The target is an SMI1/KNR4 family protein from Bacillales.

Target sequence: MIKLKALLSLKKSLNQNKLIVQREEGYIAEEIFHFFPRASEKEINKLPEYTPKDLIAFLRLHNGADLFVHPENGGGTHLFSVEEIVEHQEIWDCPEGFTPIGTGMDGLWIVCQTENRESERNFIWIGEFMSFEDEFEKTSLDFSTWFERFILAQGSSFWEWGRE

Starting minibinder sequence: SLSQDIKEQLVEIYRAIKAANNDPSVDPEELAFQIEQQIEQTLQSLSREEKIKYLEFTIKVVEGMQANSPRGKKLKKMVLDILRRALEEVR

Predicted complex (target, then binder):
Amino acid sequence: MIKLKALLSLKKSLNQNKLIVQREEGYIAEEIFHFFPRASEKEINKLPEYTPKDLIAFLRLHNGADLFVHPENGGGTHLFSVEEIVEHQEIWDCPEGFTPIGTGMDGLWIVCQTENRESERNFIWIGEFMSFEDEFEKTSLDFSTWFERFILAQGSSFWEWGRE
Amino acid sequence: SLSQDIKEQLVEIYRAIKAANNDPSVDPEELAFQIEQQIEQTLQSLSREEKIKYLEFTIKVVEGMQANSPRGKKLKKMVLDILRRALEEVR
């Protein structure tokens, strides 16, 4: 079974799809989560060939999700449904072996490697400003580990914490 | 190409909303009109099928953009209204 313990823990912490989080300058916000119904196997079969198994396991539970959505300001993180993954792959000129799987705050693209790698896992990468075709930031985390750290960091861009 | 047109428009919209969020001197109506002109120019070169893809995809991404100020919220609403009206005209 794919390790999605952070998803279970998060769901137990929600109150009617909401979580109280602490933001910059001590703001307390009640942020919204939506987990969409599972993807069918017909939908799953549309994914790029080397889509990681842990991402597929997530999609078999939820065909996309909205995470940490501010009730008045919007934003947050949107993890794509299978249909959206395919649509973004057609529109967004990602380098071969990369597939967009979500958007974050301020236009960040959450990108997953989808290539045949012999001894290495397919990792999550981050693109900026939607026009960021050639400059992905490597997280060196697979999807399940990235998701766990993202939840623990309350939806913040934890991969940037070591920069400058 | 269609992907280039979409990416350029999204960058302009994102940049405009960020400016409206952070700078009280920004005029959201002026930015919305500039964006509208860009959209109209792009649509002139697209087929009906391309217009639908361009508009639907752009709407989905803009809906997820954060707007945390009255100016930013106004701009986001105006941009979404422009896109949605254009989509209705194409359909």

All structures and binding changes described here were predicted by computation, and none was observed in an experiment.

The first variant carried the binder mutations Tyr14→Trp/Phe57→Gln, and its predicted affinity fell. In the parent sequence, Tyr14 on helix 1 hydrogen-bonded to the backbone of target Asp106 and lay against target Gly107 and Phe129. Phe57, on helix 3, rested on the target's Glu87, His88 and Ile91. The variant could not be placed reliably on the target, so its contacts are unknown. A bulkier ring at 14 or the loss of a hydrophobic ring at 57 could have been responsible.

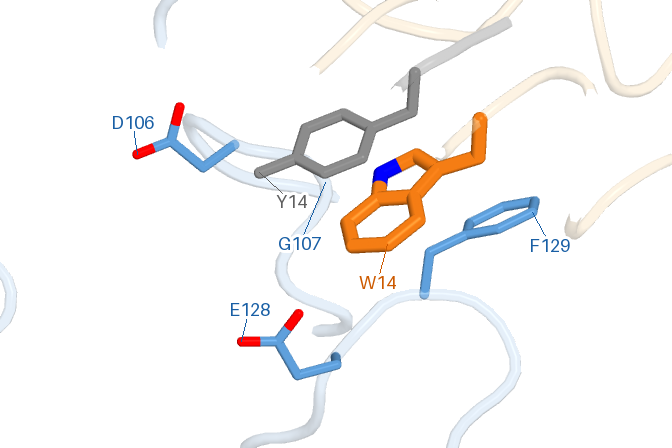
Tyr14→Trp near target Asp106, Gly107, Glu128 and Phe129, with the old side chain in gray, the new one in orange and the target's residues in blue. These views use one predicted model apiece and draw its polar contacts as dashes; the text counts only contacts that most of the models share.

Tyr14→Asn/Lys73→Arg left predicted affinity about the same. The smaller Asn14 gave up the tyrosine's contacts and touched target Met130, while binder Leu10 picked up target Phe129. On helix 4, Arg73 kept the lysine's hydrogen bond to target Asn73. The tyrosine thus seemed dispensable in this setting, perhaps because Leu10 compensated. The starting design remained the parent.

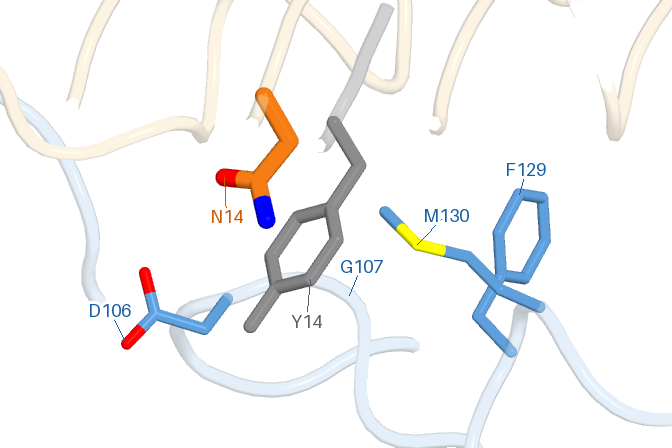
Tyr14→Asn near target Asp106, Gly107, Phe129 and Met130.

With Leu10→Phe/Ala67→Asn, predicted affinity fell. Leu10, on helix 1, had made no lasting contact in the parent, whereas Ala67, in the loop after helix 3, had formed a backbone-to-backbone hydrogen bond with target Asn73. The modelled placement of this variant was too uncertain to explain the loss, and it was set aside.

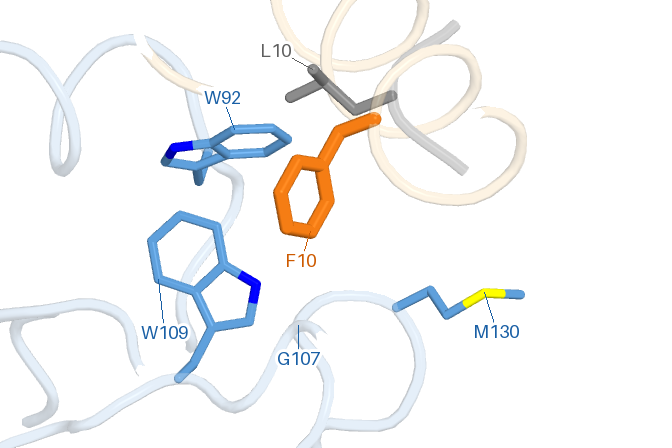
Leu10→Phe near target Trp92, Gly107, Trp109 and Met130.

Ser3→Asn/Gly64→His raised predicted affinity. Near the start of helix 1, Ser3 had hydrogen-bonded to target Asp93. Asn3 bonded to the backbone of target Glu90 instead and stayed against target Ile91. On helix 3, Gly64 had only grazed target Gly75, but His64 reached target His78. Putting a ring where there had been no side chain plausibly added buried surface, although either mutation could have supplied the gain. This variant became the parent sequence.

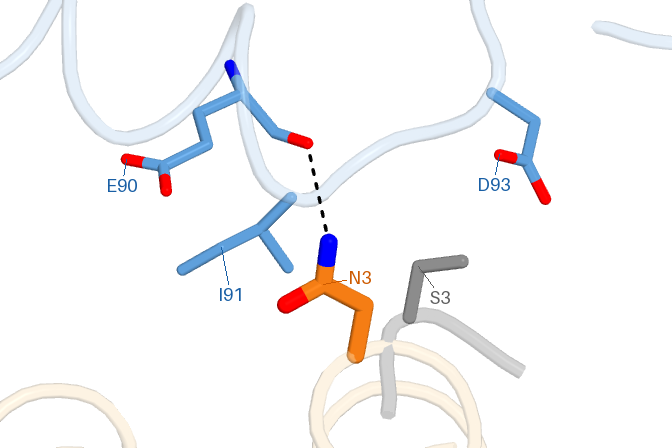
Ser3→Asn near target Glu90, Ile91 and Asp93.

Predicted affinity rose with Lys7→Arg/Asn68→Phe. Lys7, on helix 1, had lain against target Trp92 and formed a salt bridge with target Asp93. Arg7 kept both interactions and added side-chain contact and a backbone hydrogen bond with target Ile91. Arginine's broad guanidinium group can donate hydrogen bonds in several directions, which may suit a site offering both a carboxylate and a backbone carbonyl. In the loop, Phe68 touched target Asn73, as the asparagine had. Both mutations were carried forward.

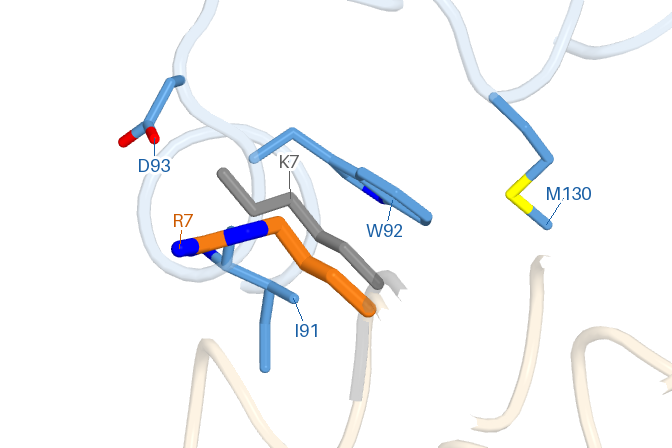
Lys7→Arg near target Ile91, Trp92, Asp93 and Met130.

Phe57→Leu/Phe68→Leu brought a large fall in predicted affinity. Leu57 still reached target Glu87 and Ile91 but lost target His88, and Leu68 no longer held on to target Asn73. Leucine is hydrophobic too, but it lacks the reach and flat face of phenylalanine, which probably mattered at one or both positions. The parent was kept.

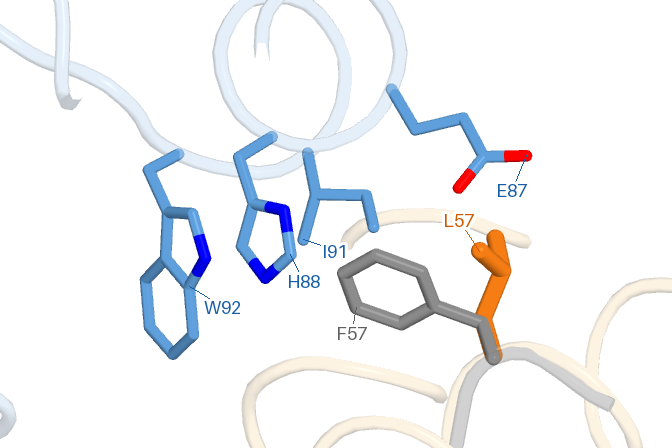
Phe57→Leu near target Glu87, His88, Ile91 and Trp92.

Predicted affinity held roughly steady after Gln66→Asn/Lys73→Arg. In the binder's loop, Asn66 touched target Gly75 just as the longer glutamine had. Arg73 preserved the hydrogen bond to target Asn73 and leaned on target Glu72. These conservative swaps changed little at the interface, and neither was adopted.

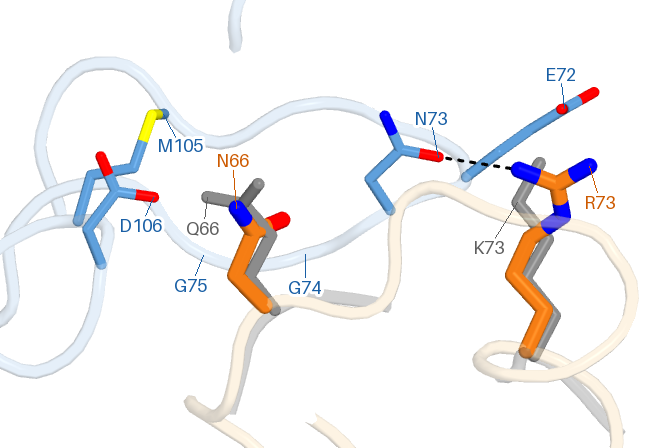
Gln66→Asn/Lys73→Arg near target Glu72, Asn73, Gly75 and Asp106.

For Lys53→Val/Phe57→Trp, both on helix 3, predicted affinity fell sharply. Valine could not maintain the salt bridge from Lys53 to target Glu90 and only brushed target Ile91. Trp57 touched target His88 and Ile91, but the whole binder shifted. Binder Asn3 lost its hold on target Glu90 and Ile91, and binder Arg7 traded its backbone hydrogen bond from target Ile91 to Met130. The larger ring may have displaced the binder, or the missing salt bridge may have let it slide. The parent stayed unchanged.

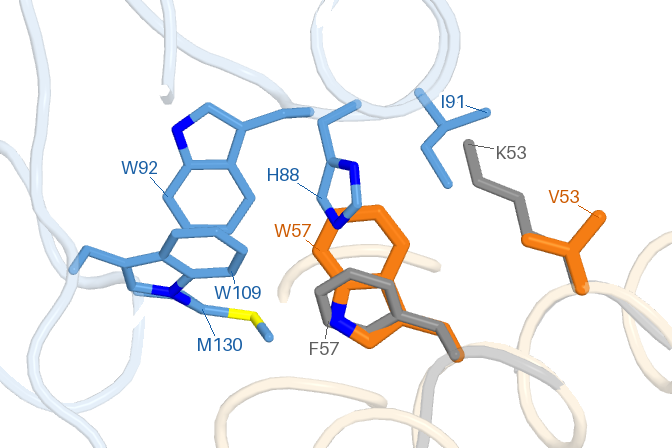
Lys53→Val/Phe57→Trp near target His88, Ile91, Trp92 and Trp109, with the old binder laid onto the new pose.

The loop variant Met65→Arg/Gln66→Asp showed a rise in predicted affinity. Met65 had only skimmed the target, whereas Arg65 lay along target Asp106 and Gly107 and formed a salt bridge with that aspartate. Binder Asp66 left the glutamine's contact with target Gly75 for target Met105 and hydrogen-bonded to the backbone of target Asp106, at the cost of bringing like charges close. On helix 1, binder Lys18 gained salt bridges to target Asp106 and Glu128, and binder Asn21 also bonded to target Asp106. This network apparently outweighed the repulsion and the loss of the salt bridge between binder Arg7 and target Asp93. The variant became the new parent.

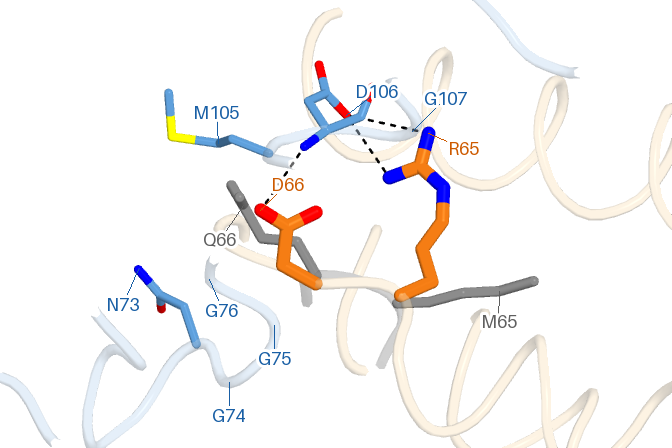
Met65→Arg/Gln66→Asp near target Gly75, Met105, Asp106 and Gly107.

Arg7→His/Arg65→Asn lowered predicted affinity greatly. His7 stayed on target Trp92 but lost target Ile91 and Asp93, bonding to the backbone of target Met130 instead. The short, neutral Asn65 made no lasting contact. Binder Lys18, Asn21 and Asn22 also lost their bonds to target Asp106, which suggests that Arg65 had helped organize that network. Both arginines were retained.

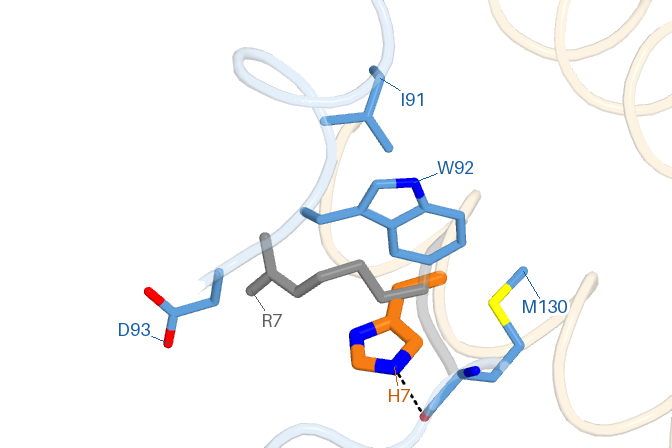
Arg7→His near target Ile91, Trp92, Asp93 and Met130.

Leu2→Phe/Lys73→Arg made little difference to predicted affinity. Neither side chain at position 2, on helix 1, engaged the target steadily, and Arg73 again kept the hydrogen bond to target Asn73. Binder Asn21 and Asn22 lost their hydrogen bonds to target Asp106, so these may have contributed little by themselves. The parent was not replaced.

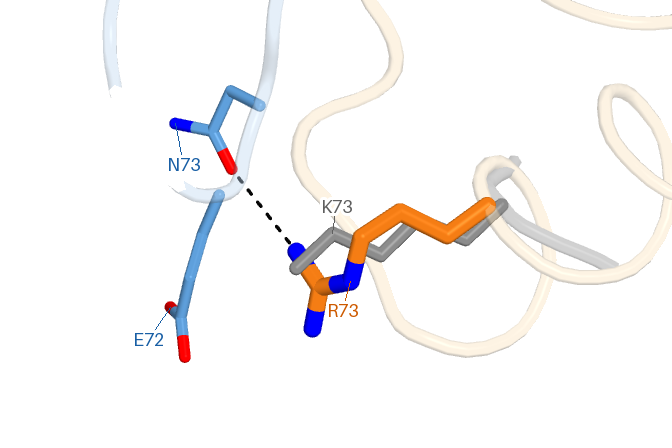
Lys73→Arg near target Glu72 and Asn73.

A steep fall in predicted affinity followed Phe57→Arg/Lys73→His. Arg57 formed a salt bridge with target Glu90 but abandoned target His88 and Ile91, and binder Ile6 lost target Ile91 as well. His73 still touched target Asn73, now bonding to its backbone, but binder Ala67 and Phe68 came away from that residue. The new salt bridge, probably exposed to water, seemed a poor exchange for these contacts, and the variant was dropped.

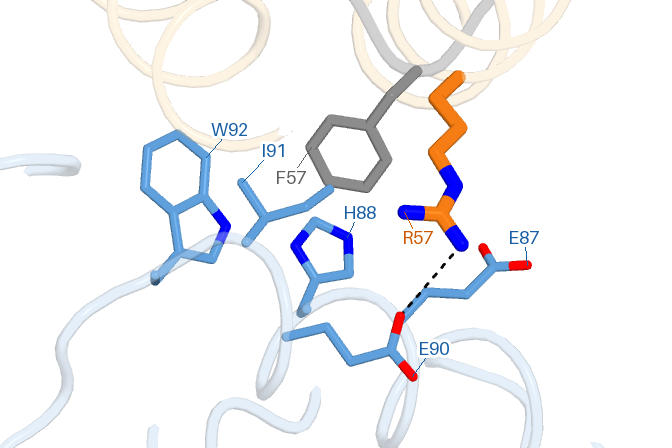
Phe57→Arg near target Glu87, His88, Glu90 and Ile91.

Predicted affinity fell a long way with Arg7→Met/Val61→Ile. Met7 lay against target Trp92 and Asp93, but it lost target Ile91 and could not donate the hydrogen bond to that residue's backbone. On helix 3, Ile61 kept the valine's contact with target Trp109 and added target His88. The missing polar group at 7 is a plausible cause, though crowding at 61 cannot be excluded. Neither mutation was kept.

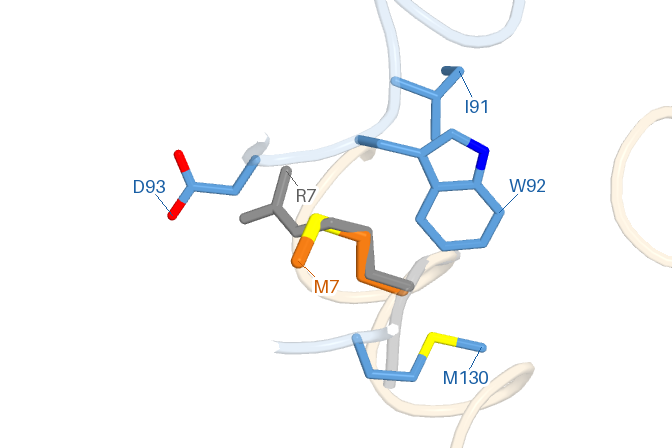
Arg7→Met near target Ile91, Trp92, Asp93 and Met130.

Asn3→Phe/Leu10→Phe also cut predicted affinity heavily. Phe3 touched target Glu90 and Ile91 but lost the hydrogen bond to the Glu90 backbone. Leu10 had by now settled against target Trp92 and Phe129, and Phe10 kept the former while exchanging the latter for target Trp109 and Met130. Both variants containing Phe10 had fared worse than their parents, hinting that the ring was too large, though it was never tested alone. The parent was retained.

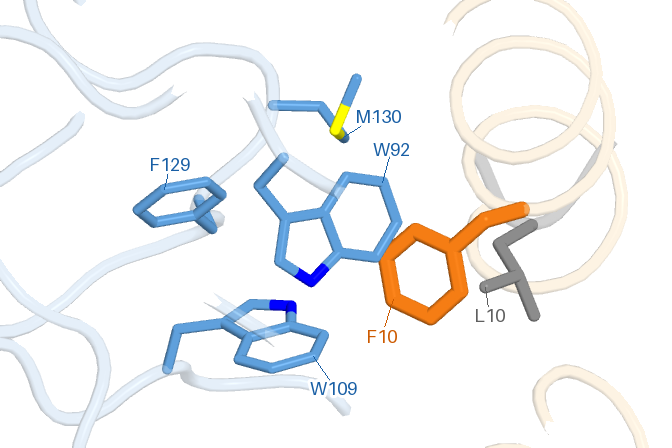
Leu10→Phe near target Trp92, Trp109, Phe129 and Met130.

With Phe57→Asn/Arg65→Tyr, the fall in predicted affinity was large. Asn57 lost target His88 and Ile91 and found no steady partner. Tyr65 covered target Asp106 and Gly107 and hydrogen-bonded to the aspartate, but a neutral side chain could not preserve the salt bridge. Binder Ala67 also lost its backbone bond to target Asn73. Either the lost ring or the lost charge could explain the result, and both mutations were discarded.

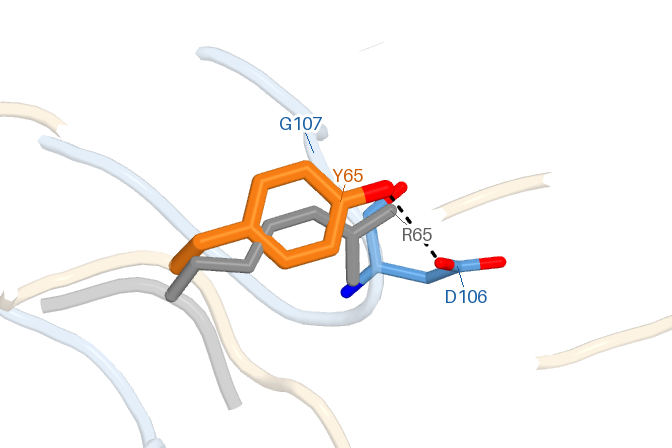
Arg65→Tyr near target Asp106 and Gly107.

Arg7→Tyr/His64→Lys lowered predicted affinity. Tyr7 kept target Trp92 but turned from target Ile91 and Asp93 toward target Phe129 and Met130, bonding to their backbones. Binder Leu10 lost target Trp92. Lys64 stayed against target His78 and added a salt bridge to the target's Asp66. Like histidine and methionine before it, tyrosine at 7 gave up the bond to the target's Ile91 backbone, which may have outweighed any benefit at 64. The parent stood.

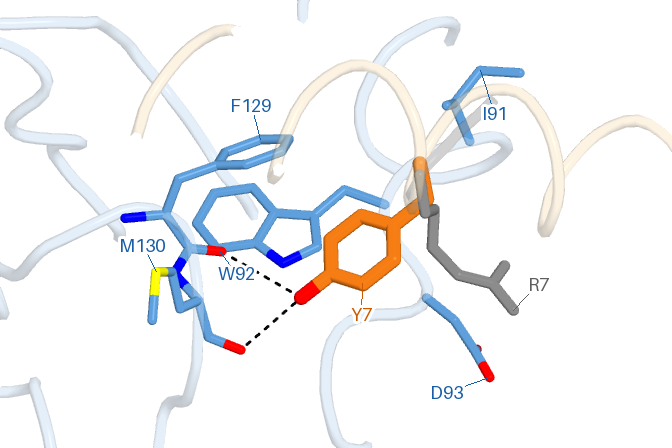
Arg7→Tyr near target Ile91, Trp92, Asp93, Phe129 and Met130.

After His64→Asp/Ala67→Trp, predicted affinity fell steeply. Asp64 lost target His78 and, although its backbone bonded to target Thr103, brought a negative charge close to target Glu84. Trp67 gave up the backbone bond to target Asn73 and lay over target Asp106 and Gly107, while binder Lys18, Asn21 and Asn22 lost their bonds to that aspartate. Charge repulsion and intrusion by the bulky ring were both plausible causes. The variant was not carried forward.

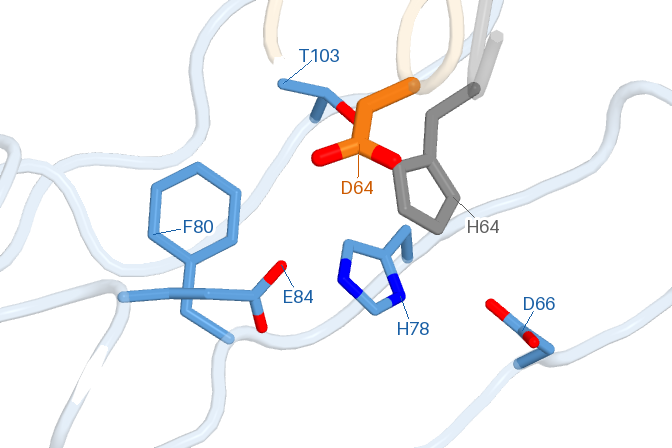
His64→Asp near target Asp66, His78, Glu84 and Thr103.

The best design overall therefore carried Ser3→Asn/Lys7→Arg/Gly64→His/Met65→Arg/Gln66→Asp/Asn68→Phe. Its predicted affinity was far higher than that of the starting design, and its interface was modelled with confidence.

Final sequence: SLNQDIREQLVEIYRAIKAANNDPSVDPEELAFQIEQQIEQTLQSLSREEKIKYLEFTIKVVEHRDAFSPRGKKLKKMVLDILRRALEEVR

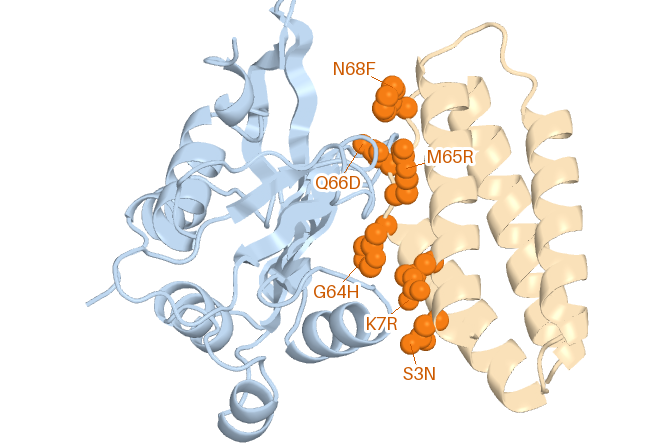
The whole final complex, with the target in pale blue, the binder in pale orange and the side chains that differ from the start as orange spheres.

Because mutations came in pairs, the preferences at single positions are inferences. Around target His88, Ile91 and Trp92, the predictions favored phenylalanine at binder position 57, where every variant with a replacement lost ground. They also favored Asn3 and Arg7, which bonded to the target's backbone, and the moderately sized Leu10 and Val61 against the target's aromatic residues. On the acidic parts of the target, they favored positive side chains: binder Arg65 and Lys18 at target Asp106, and binder Lys53 and Lys60 at target Glu90 and Glu87. Binder Asp66 was accommodated alongside Arg65 despite its charge. His64 suited target His78, while a small Ala67 and an aromatic Phe68 suited target Asn73, where lysine and arginine at binder position 73 served about equally.

The predictions argued against replacing Phe57 or either arginine, putting bulky rings at 3, 10 or 67, and placing a negative charge at 64. They favored new contacts that left these anchors in place over contacts gained at their expense.